The binder covered a largely helical surface of the UPF0102 protein SLNWT_1632 from Streptomyces. This surface ran from a loop-rich stretch near the N-terminus, along a helix bearing aromatic, aliphatic and charged side chains, to a nonpolar patch near the C-terminus. All structures and binding effects described here were predicted by computation, and none was measured.

Target sequence: MTTHYSTPHAPGAARRASAANRWPTGTARRHLGSYGEDLAAQYLKESGMTILERNWRSGRTGEIDIIARDGDALVICEVKTRSAHGFQHPMAAVTPAKAQRLRQLTELWLHGNGGPPPGGVRIDLIGVCVGRNLAPVIEHAKGAA

Starting binder sequence: MSIEEKIEELYKKSGGKSILSAAIYLFLTLSNDEDRRKIFEFLYKYKDDPEVKEFLEEFKEIL

Structure prediction before any mutation:
Amino acid sequence: MTTHYSTPHAPGAARRASAANRWPTGTARRHLGSYGEDLAAQYLKESGMTILERNWRSGRTGEIDIIARDGDALVICEVKTRSAHGFQHPMAAVTPAKAQRLRQLTELWLHGNGGPPPGGVRIDLIGVCVGRNLAPVIEHAKGAA
Amino acid sequence: MSIEEKIEELYKKSGGKSILSAAIYLFLTLSNDEDRRKIFEFLYKYKDDPEVKEFLEEFKEIL
Repeated sequence: MTTHYSTPHAPGAARRASAANRWPTGTARRHLGSYGEDLAAQYLKESGMTILERNWRSGRTGEIDIIARDGDALVICEVKTRSAHGFQHPMAAVTPAKAQRLRQLTELWLHGNGGPPPGGVRIDLIGVCVGRNLAPVIEHAKGAA
Repeated sequence: MSIEEKIEELYKKSGGKSILSAAIYLFLTLSNDEDRRKIFEFLYKYKDDPEVKEFLEEFKEIL
């Protein structure tokens, strides 16, 4: 009878694989989010849009991730960087509460920036999916709210 | 393509804003530990940066 030398489990190897597949926290999450926003901005430029603002804040009301111009339209972009390892829908919709906050922020921005543009205002969601392939996957939901 | 070349490609794809962010992105998308170790070694060159140091501490168990 032949005796196996190796164990049926390799705690160190399993821990390393599990750690590598975990959704990051702290600094890594911030850098992943920042990278996702940078990719979204590049995607929007390549789509023919002009970036007007990044991470625009108004007091305690909140922040808009990206404000862009698409021809005559103003585009308010919410960027979500998310793990491909989750079982949730690939891109979550903009919640009614978030949409309302974005509209409030947009009115504040417009007040300081010449009012509503001729092409109107639209809210887009850009999903940046991480963890499946070397190339990032971008999903762009125009008019998501 | 070397790991450093992959990081540089991702850095450029994102508009050249943060080499650390590109490196972290690549680290999280790779499926093999050898390439992850190479990214760790690349980032070690920047260990004086507090954010790099924090990342290296978070994932030191792999290496």

The starting design had 63 residues and four helices. Binder L10, S14, S21, A22 and Y25 gathered around target Y35, with Y25 also reaching target L32, V130 and P136. The binder's fourth helix lay along target A19, T25, T27, A28, R30 and H31. Every mutation below was made in the binder, and each candidate was built from, and compared with, the best design so far.

## Candidate 1

S14P with E51R gave a much poorer predicted binder that could not be placed reliably on the target. Binder S14 had rested against target Y35, while E51 had formed a salt bridge with target R30 and a hydrogen bond to H31. Proline may have distorted the first helix, and arginine would have brought a like charge up to target R30.

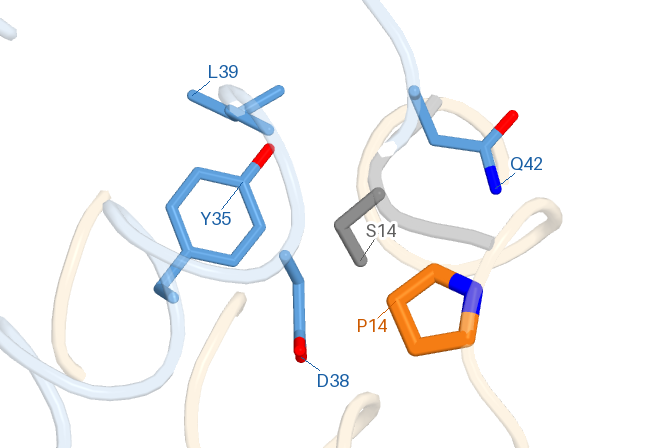
S14P overlaid on the earlier pose near target Y35, D38 and L39, with the old side chain gray, the new one orange and target residues blue. Each close-up shows one of several predicted models, with close polar atoms joined by dashes; the text follows the consensus of the predictions, so the two can differ.

## Candidate 2

With K17D and L28M, the design was a poorer predicted binder, and its position was uncertain. Binder K17 had lain against target D38, where an aspartate would probably be repelled. Binder L28 had touched target P24 and L32, and the contribution of the more flexible methionine could not be separated.

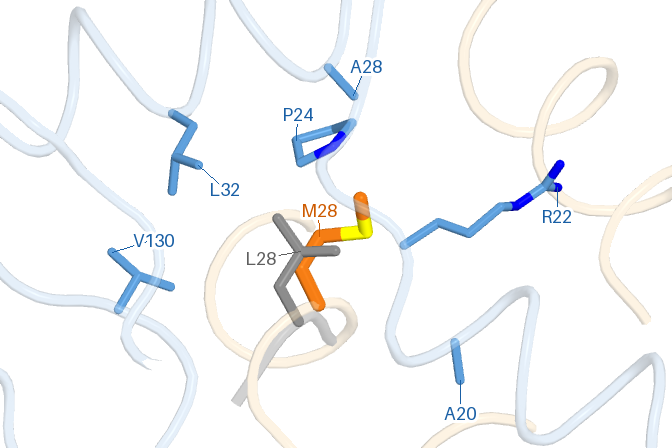
L28M overlaid on the earlier pose near target P24, A28 and L32.

## Candidate 3

K17E, L30S, R37E and E61D together made a much poorer predicted binder, with no dependable bound structure. Binder L30 had only grazed target L134, and neither R37 nor E61 had held a consistent contact. Suspicion therefore fell on K17E, which again put an acid beside target D38.

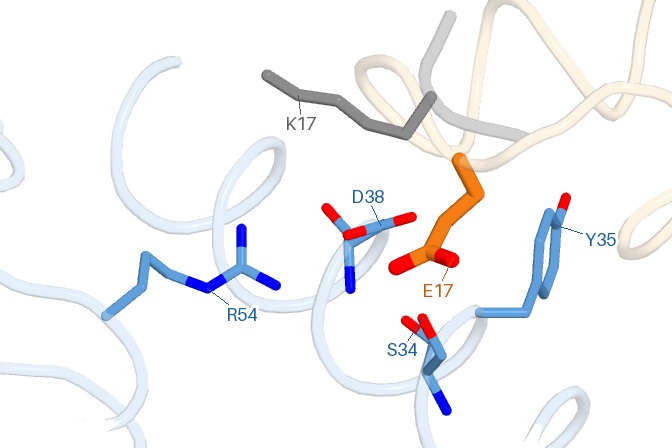
K17E overlaid on the earlier pose near target Y35 and D38.

## Candidate 4

The candidate carrying L30F and E54L was neither a better nor a poorer predicted binder and was not kept. The larger F30 reached target V130 and L134, and binder K6 and L10 also met L134. However, leucine could not retain the hydrogen bond from binder E54 to target T27, and contacts with target A19, P24 and A28 were lost. Gains and losses apparently cancelled.

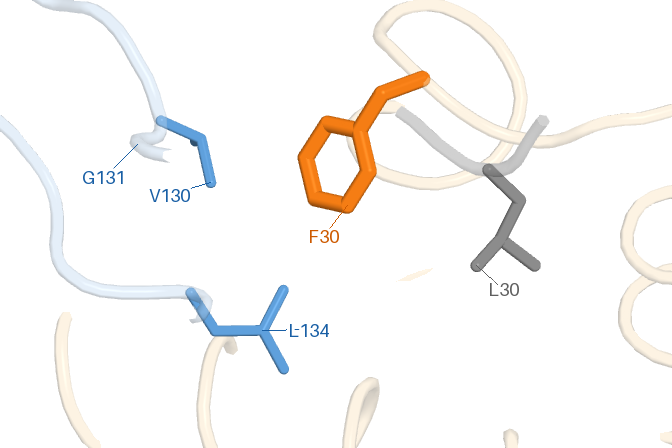
L30F beside target V130, G131 and L134.

## Candidate 5

S21H and F55V produced a comparable predicted binder, so the starting design stayed. Binder H21, like the serine, hydrogen-bonded to target H31 and touched Y35. The smaller V55 kept target A28 and added T27. The binder moved, allowing its E58 to hydrogen-bond to the target T27 backbone but bringing its K17 near the like-charged target K45.

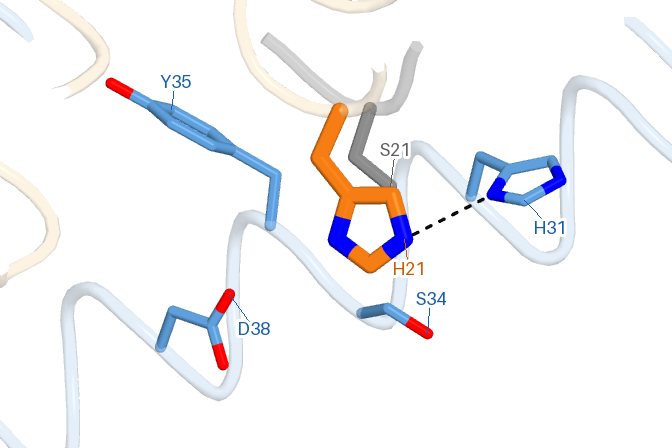
S21H beside target H31, S34 and Y35.

## Candidate 6

Combining Y25R, F55I, E58V and F59V yielded a much poorer predicted binder whose placement was unresolved. The ring of binder Y25 had spanned target L32, Y35, V130 and P136, a hydrophobic site probably ill suited to arginine. The other mutations shrank the side chains facing target A28 and A19 and removed the group that had hydrogen-bonded to target T25.

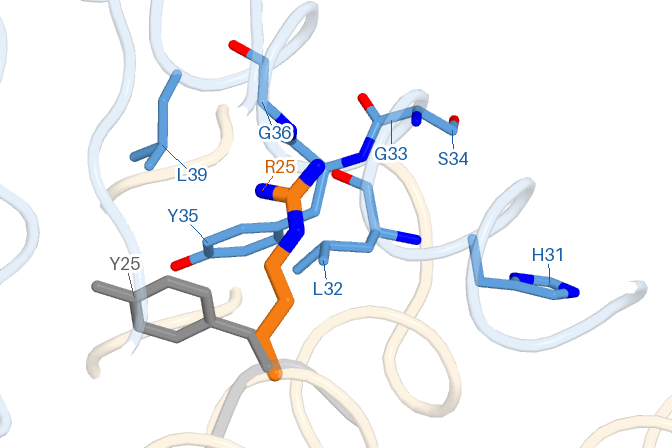
Y25R overlaid on the earlier pose near target L32, Y35 and L39.

## Candidate 7

R37Y, E54Y, F55V and E61W resulted in a much poorer predicted binder, without a trustworthy pose. Binder E54 had hydrogen-bonded to target T27 and F55 had touched A28, whereas R37 and E61 had lacked regular partners. Candidates 4 and 5 had tolerated replacement of E54 and the same F55V, so the new aromatic rings or the combination may have been responsible.

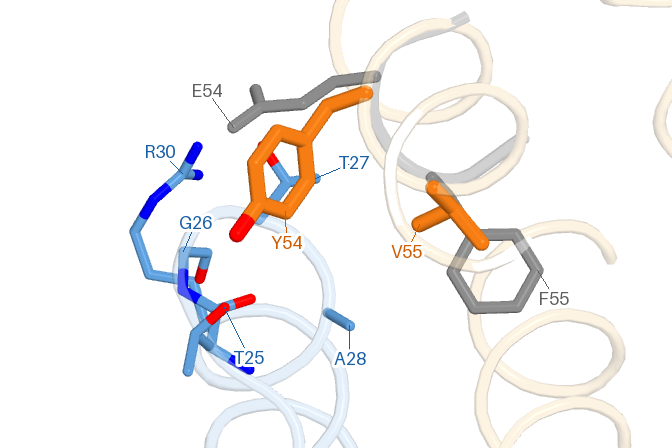
E54Y and F55V overlaid on the earlier pose near target T27, A28 and R30.

## Candidate 8

I24V with L28E gave a better predicted binder, which became the best design so far. Binder V24 kept target A28 and H31 and added L32, while E28 retained L32 but left P24. In the adjusted pose, binder K6 and L10 reached target L134 and S14 reached L39, although hydrogen bonds to target H31 and T27 were lost. The shorter valine may have permitted a closer nonpolar fit, but the contacts did not reveal a benefit from the glutamate's charge.

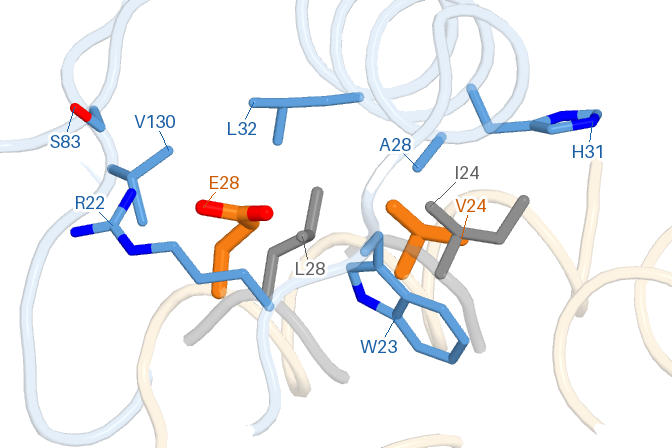
L28E and I24V beside target A28, H31, L32 and S83.

## Candidate 9

After S14E, E51A, E58S and F59Y, the design was a much poorer predicted binder and had no well-defined position. Binder S14 had fitted against target Y35, D38 and L39, where glutamate would add bulk and a repelling charge. Binder E51 had touched target H31, E58 had skimmed T27 and F59 had met P24, so those changes could also have contributed.

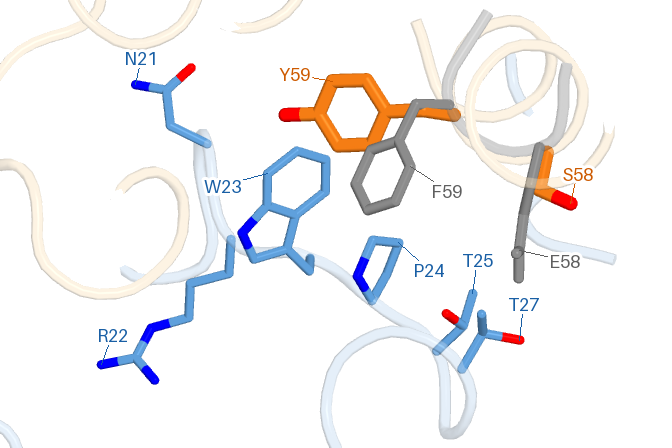
F59Y and E58S overlaid on the earlier pose near target W23, P24 and T27.

## Candidate 10

The pair S21G and R37E made a much better predicted binder, and both mutations were carried forward. Binder position 37, previously without a lasting contact, now formed a salt bridge with target R22, which an arginine would have repelled. G21 only brushed target H31 and Y35, against which the serine had been seated at Y35. The binder repositioned, bringing its F27 onto target A19, L43 onto W23 and M1 onto L134, while its A22 and V24 loosened from target Y35 and H31. Better coverage of the target's N-terminal region was a plausible cause, though neither mutation was isolated.

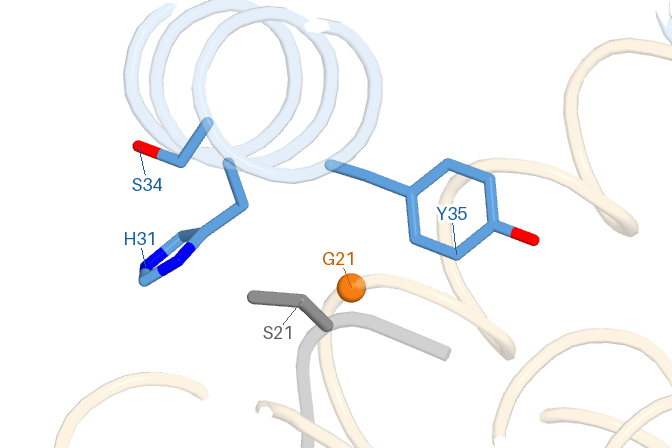
S21G beside target H31, S34 and Y35.

## Candidate 11

L43F and E58R left the design a much poorer predicted binder. Binder F43 touched target W23 as the leucine had, whereas R58 gave up the glutamate's contact with target P24 and scarcely reached T27. These modest changes did not account for so large a decline.

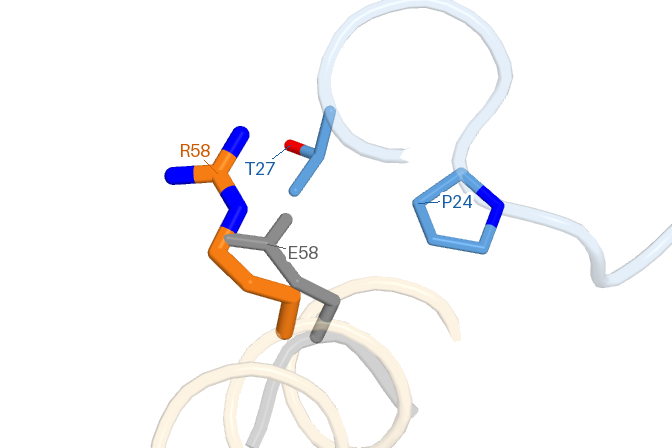
E58R beside target P24 and T27.

## Candidate 12

With D33E and E61K, the candidate was an essentially equivalent predicted binder and was set aside. Binder D33 had made only marginal contact with target S18, A19 and A20. The longer glutamate settled against S18 and A19 and hydrogen-bonded to the A19 backbone, without a net benefit. Binder position 61 remained uninvolved.

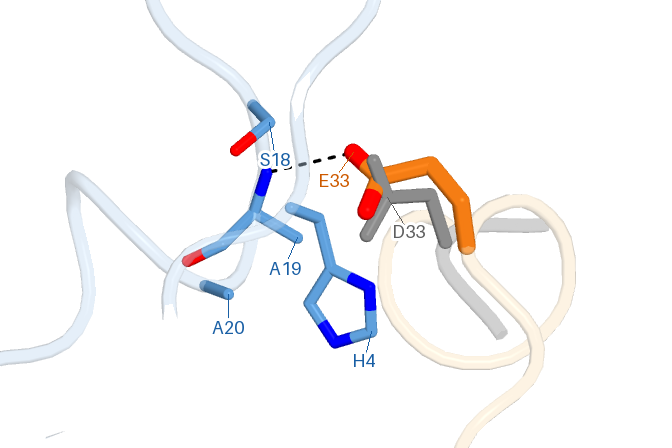
D33E beside target S18, A19 and A20.

## Candidate 13

Introducing K13F and S14Y produced a much poorer predicted binder with an unreliable pose. Binder K13 had lain across target L39 and P136, and S14 against Y35, D38 and L39. Two adjacent rings probably crowded this site. Proline, glutamate and tyrosine at binder position 14 had now each accompanied a large loss, always alongside other mutations.

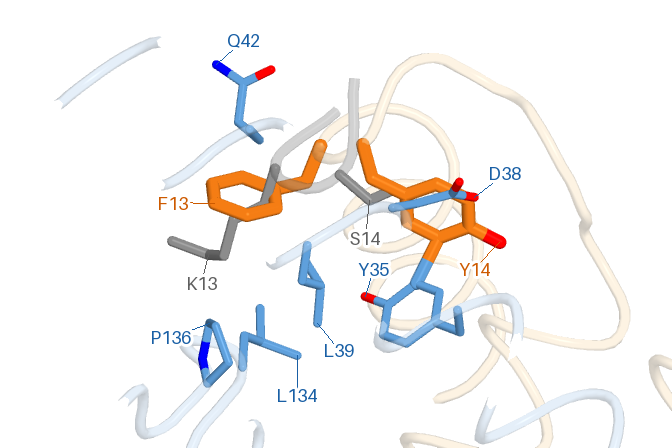
S14Y and K13F near target Y35, D38, L39 and P136.

## Candidate 14

R36E plus F59D gave a much poorer predicted binder, for which no convincing complex emerged. Binder R36 had touched target A19, and F59 had covered R22, W23 and P24. Although aspartate might in principle pair with target R22, it offered little nonpolar surface for the tryptophan and proline rings, a likely cost.

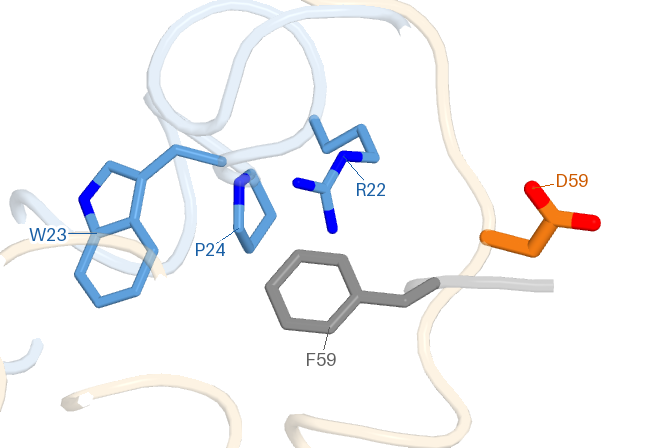
F59D overlaid on the earlier pose near target R22, W23 and P24.

## Candidate 15

The design bearing G15F and E51I was a much poorer predicted binder. Binder F15 firmed up a faint contact with target Q42 and L63 gained R16, but I51 largely withdrew from target H31 and S14 lost D38. Replacing a loop glycine may also have strained the turn after the binder's first helix.

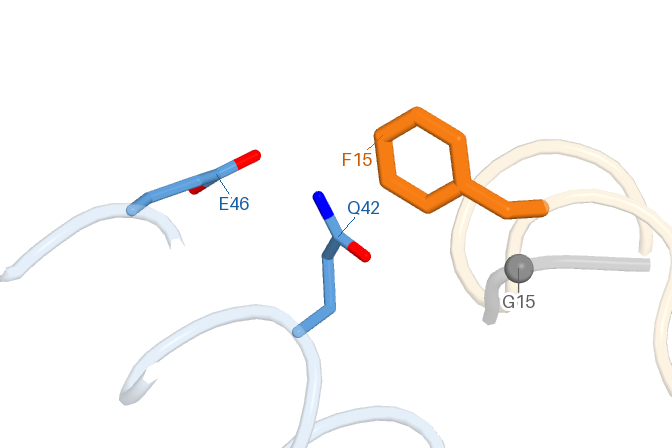
G15F beside target Q42 and E46.

## Candidate 16

L20F, A22V, E28G and E58Y added up to a much poorer predicted binder that could not be positioned with confidence. Binder L20 had met target H31, A22 had lightly touched Y35, E28 had met L32 and E58 had met P24. Extra bulk at the interface or a helix weakened by glycine could each have been responsible.

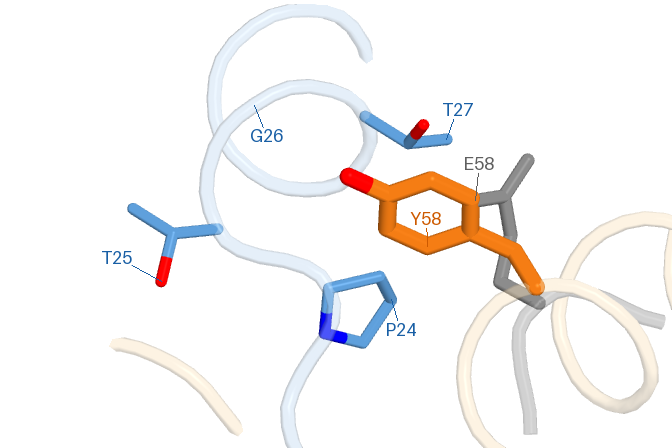
E58Y overlaid on the earlier pose near target P24, T25 and T27.

## Candidate 17

F55W together with F59L yielded a much poorer predicted binder. Binder F55 had spanned target W23, P24, T27, A28 and H31, but the larger tryptophan kept only T27 and A28. L59 lost the phenylalanine's hold on target R22, W23 and P24. The binder slid, recovering a hydrogen bond from its E54 to target T27, which apparently could not offset the uncovering of target W23.

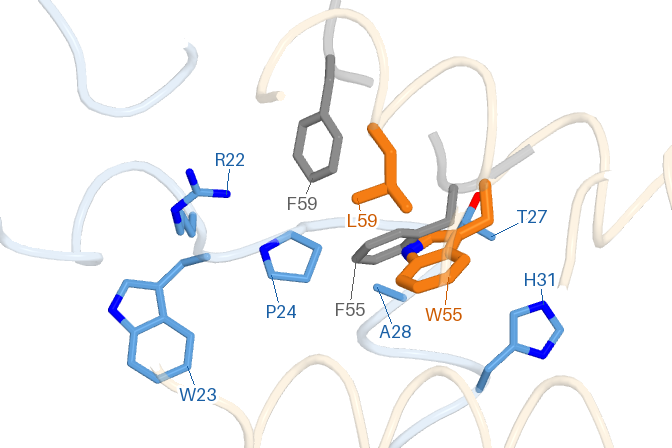
F55W and F59L near target W23, P24, T27 and A28.

## Candidate 18

F27D, T29V, D49N and F59M gave a better predicted binder, and all four were retained. Binder M59 kept target R22, W23 and P24 and added A19, perhaps because its flexible chain could follow that uneven surface. D27 kept target W23 but lost A19, and N49, like the aspartate, had no regular partner.

Binder V29 exchanged target V130 for N133 and a backbone hydrogen bond with H85, while E28 gained target V130 and a hydrogen bond to S83. The salt bridge between binder E37 and target R22 disappeared, so it was apparently dispensable by this stage. No single mutation could be credited.

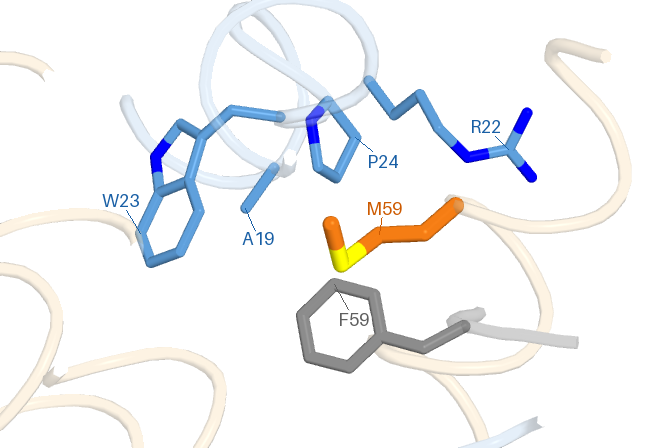
F59M beside target A19, R22, W23 and P24.

## The final design and the target's preferences

Candidate 18 was the best design overall and a much better predicted binder than the start, with a confidently modelled interface. It carried S21G, I24V, F27D, L28E, T29V, R37E, D49N and F59M.

Final binder sequence: MSIEEKIEELYKKSGGKSILGAAVYLDEVLSNDEDREKIFEFLYKYKDNPEVKEFLEEMKEIL

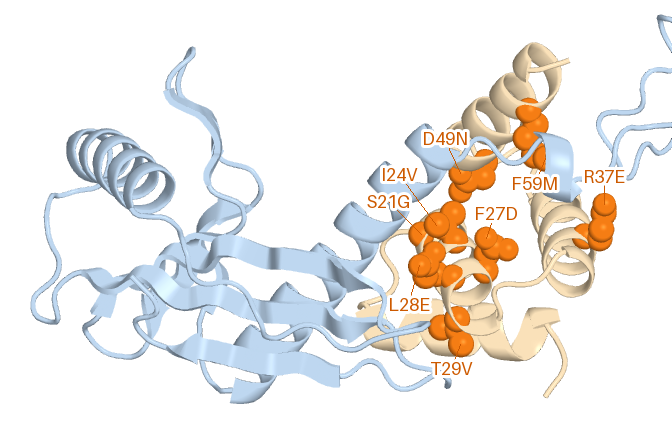
The final complex, with the target pale blue, the binder pale orange and side chains differing from the start as orange spheres.

Because mutations always came in groups, preferences at individual positions remained inferences. The predictions favored nonpolar coverage of two target regions. Around target L32, Y35, L39, V130 and L134, they favored leucine at binder position 10, a small serine at 14, valine at 24 and an aromatic ring at 25. Around target A19, W23 and P24, they favored binder I39, F40 and L43, with phenylalanine at 55 and methionine or phenylalanine at 59.

At the margins, the predictions favored lysine at binder position 17 beside target D38, and glutamates at 28 near target S83, at 37 near S18 and A19, at 51 near H31 and at 58 near P24 and T27. Glycine at binder position 21 accompanied the largest gain, although histidine had been tolerated earlier. The predictions argued against acids facing target D38, bulk or proline at binder positions 14 and 15 as tested, arginine at 25, and changes at 55 and 59 that left target W23 and P24 uncovered.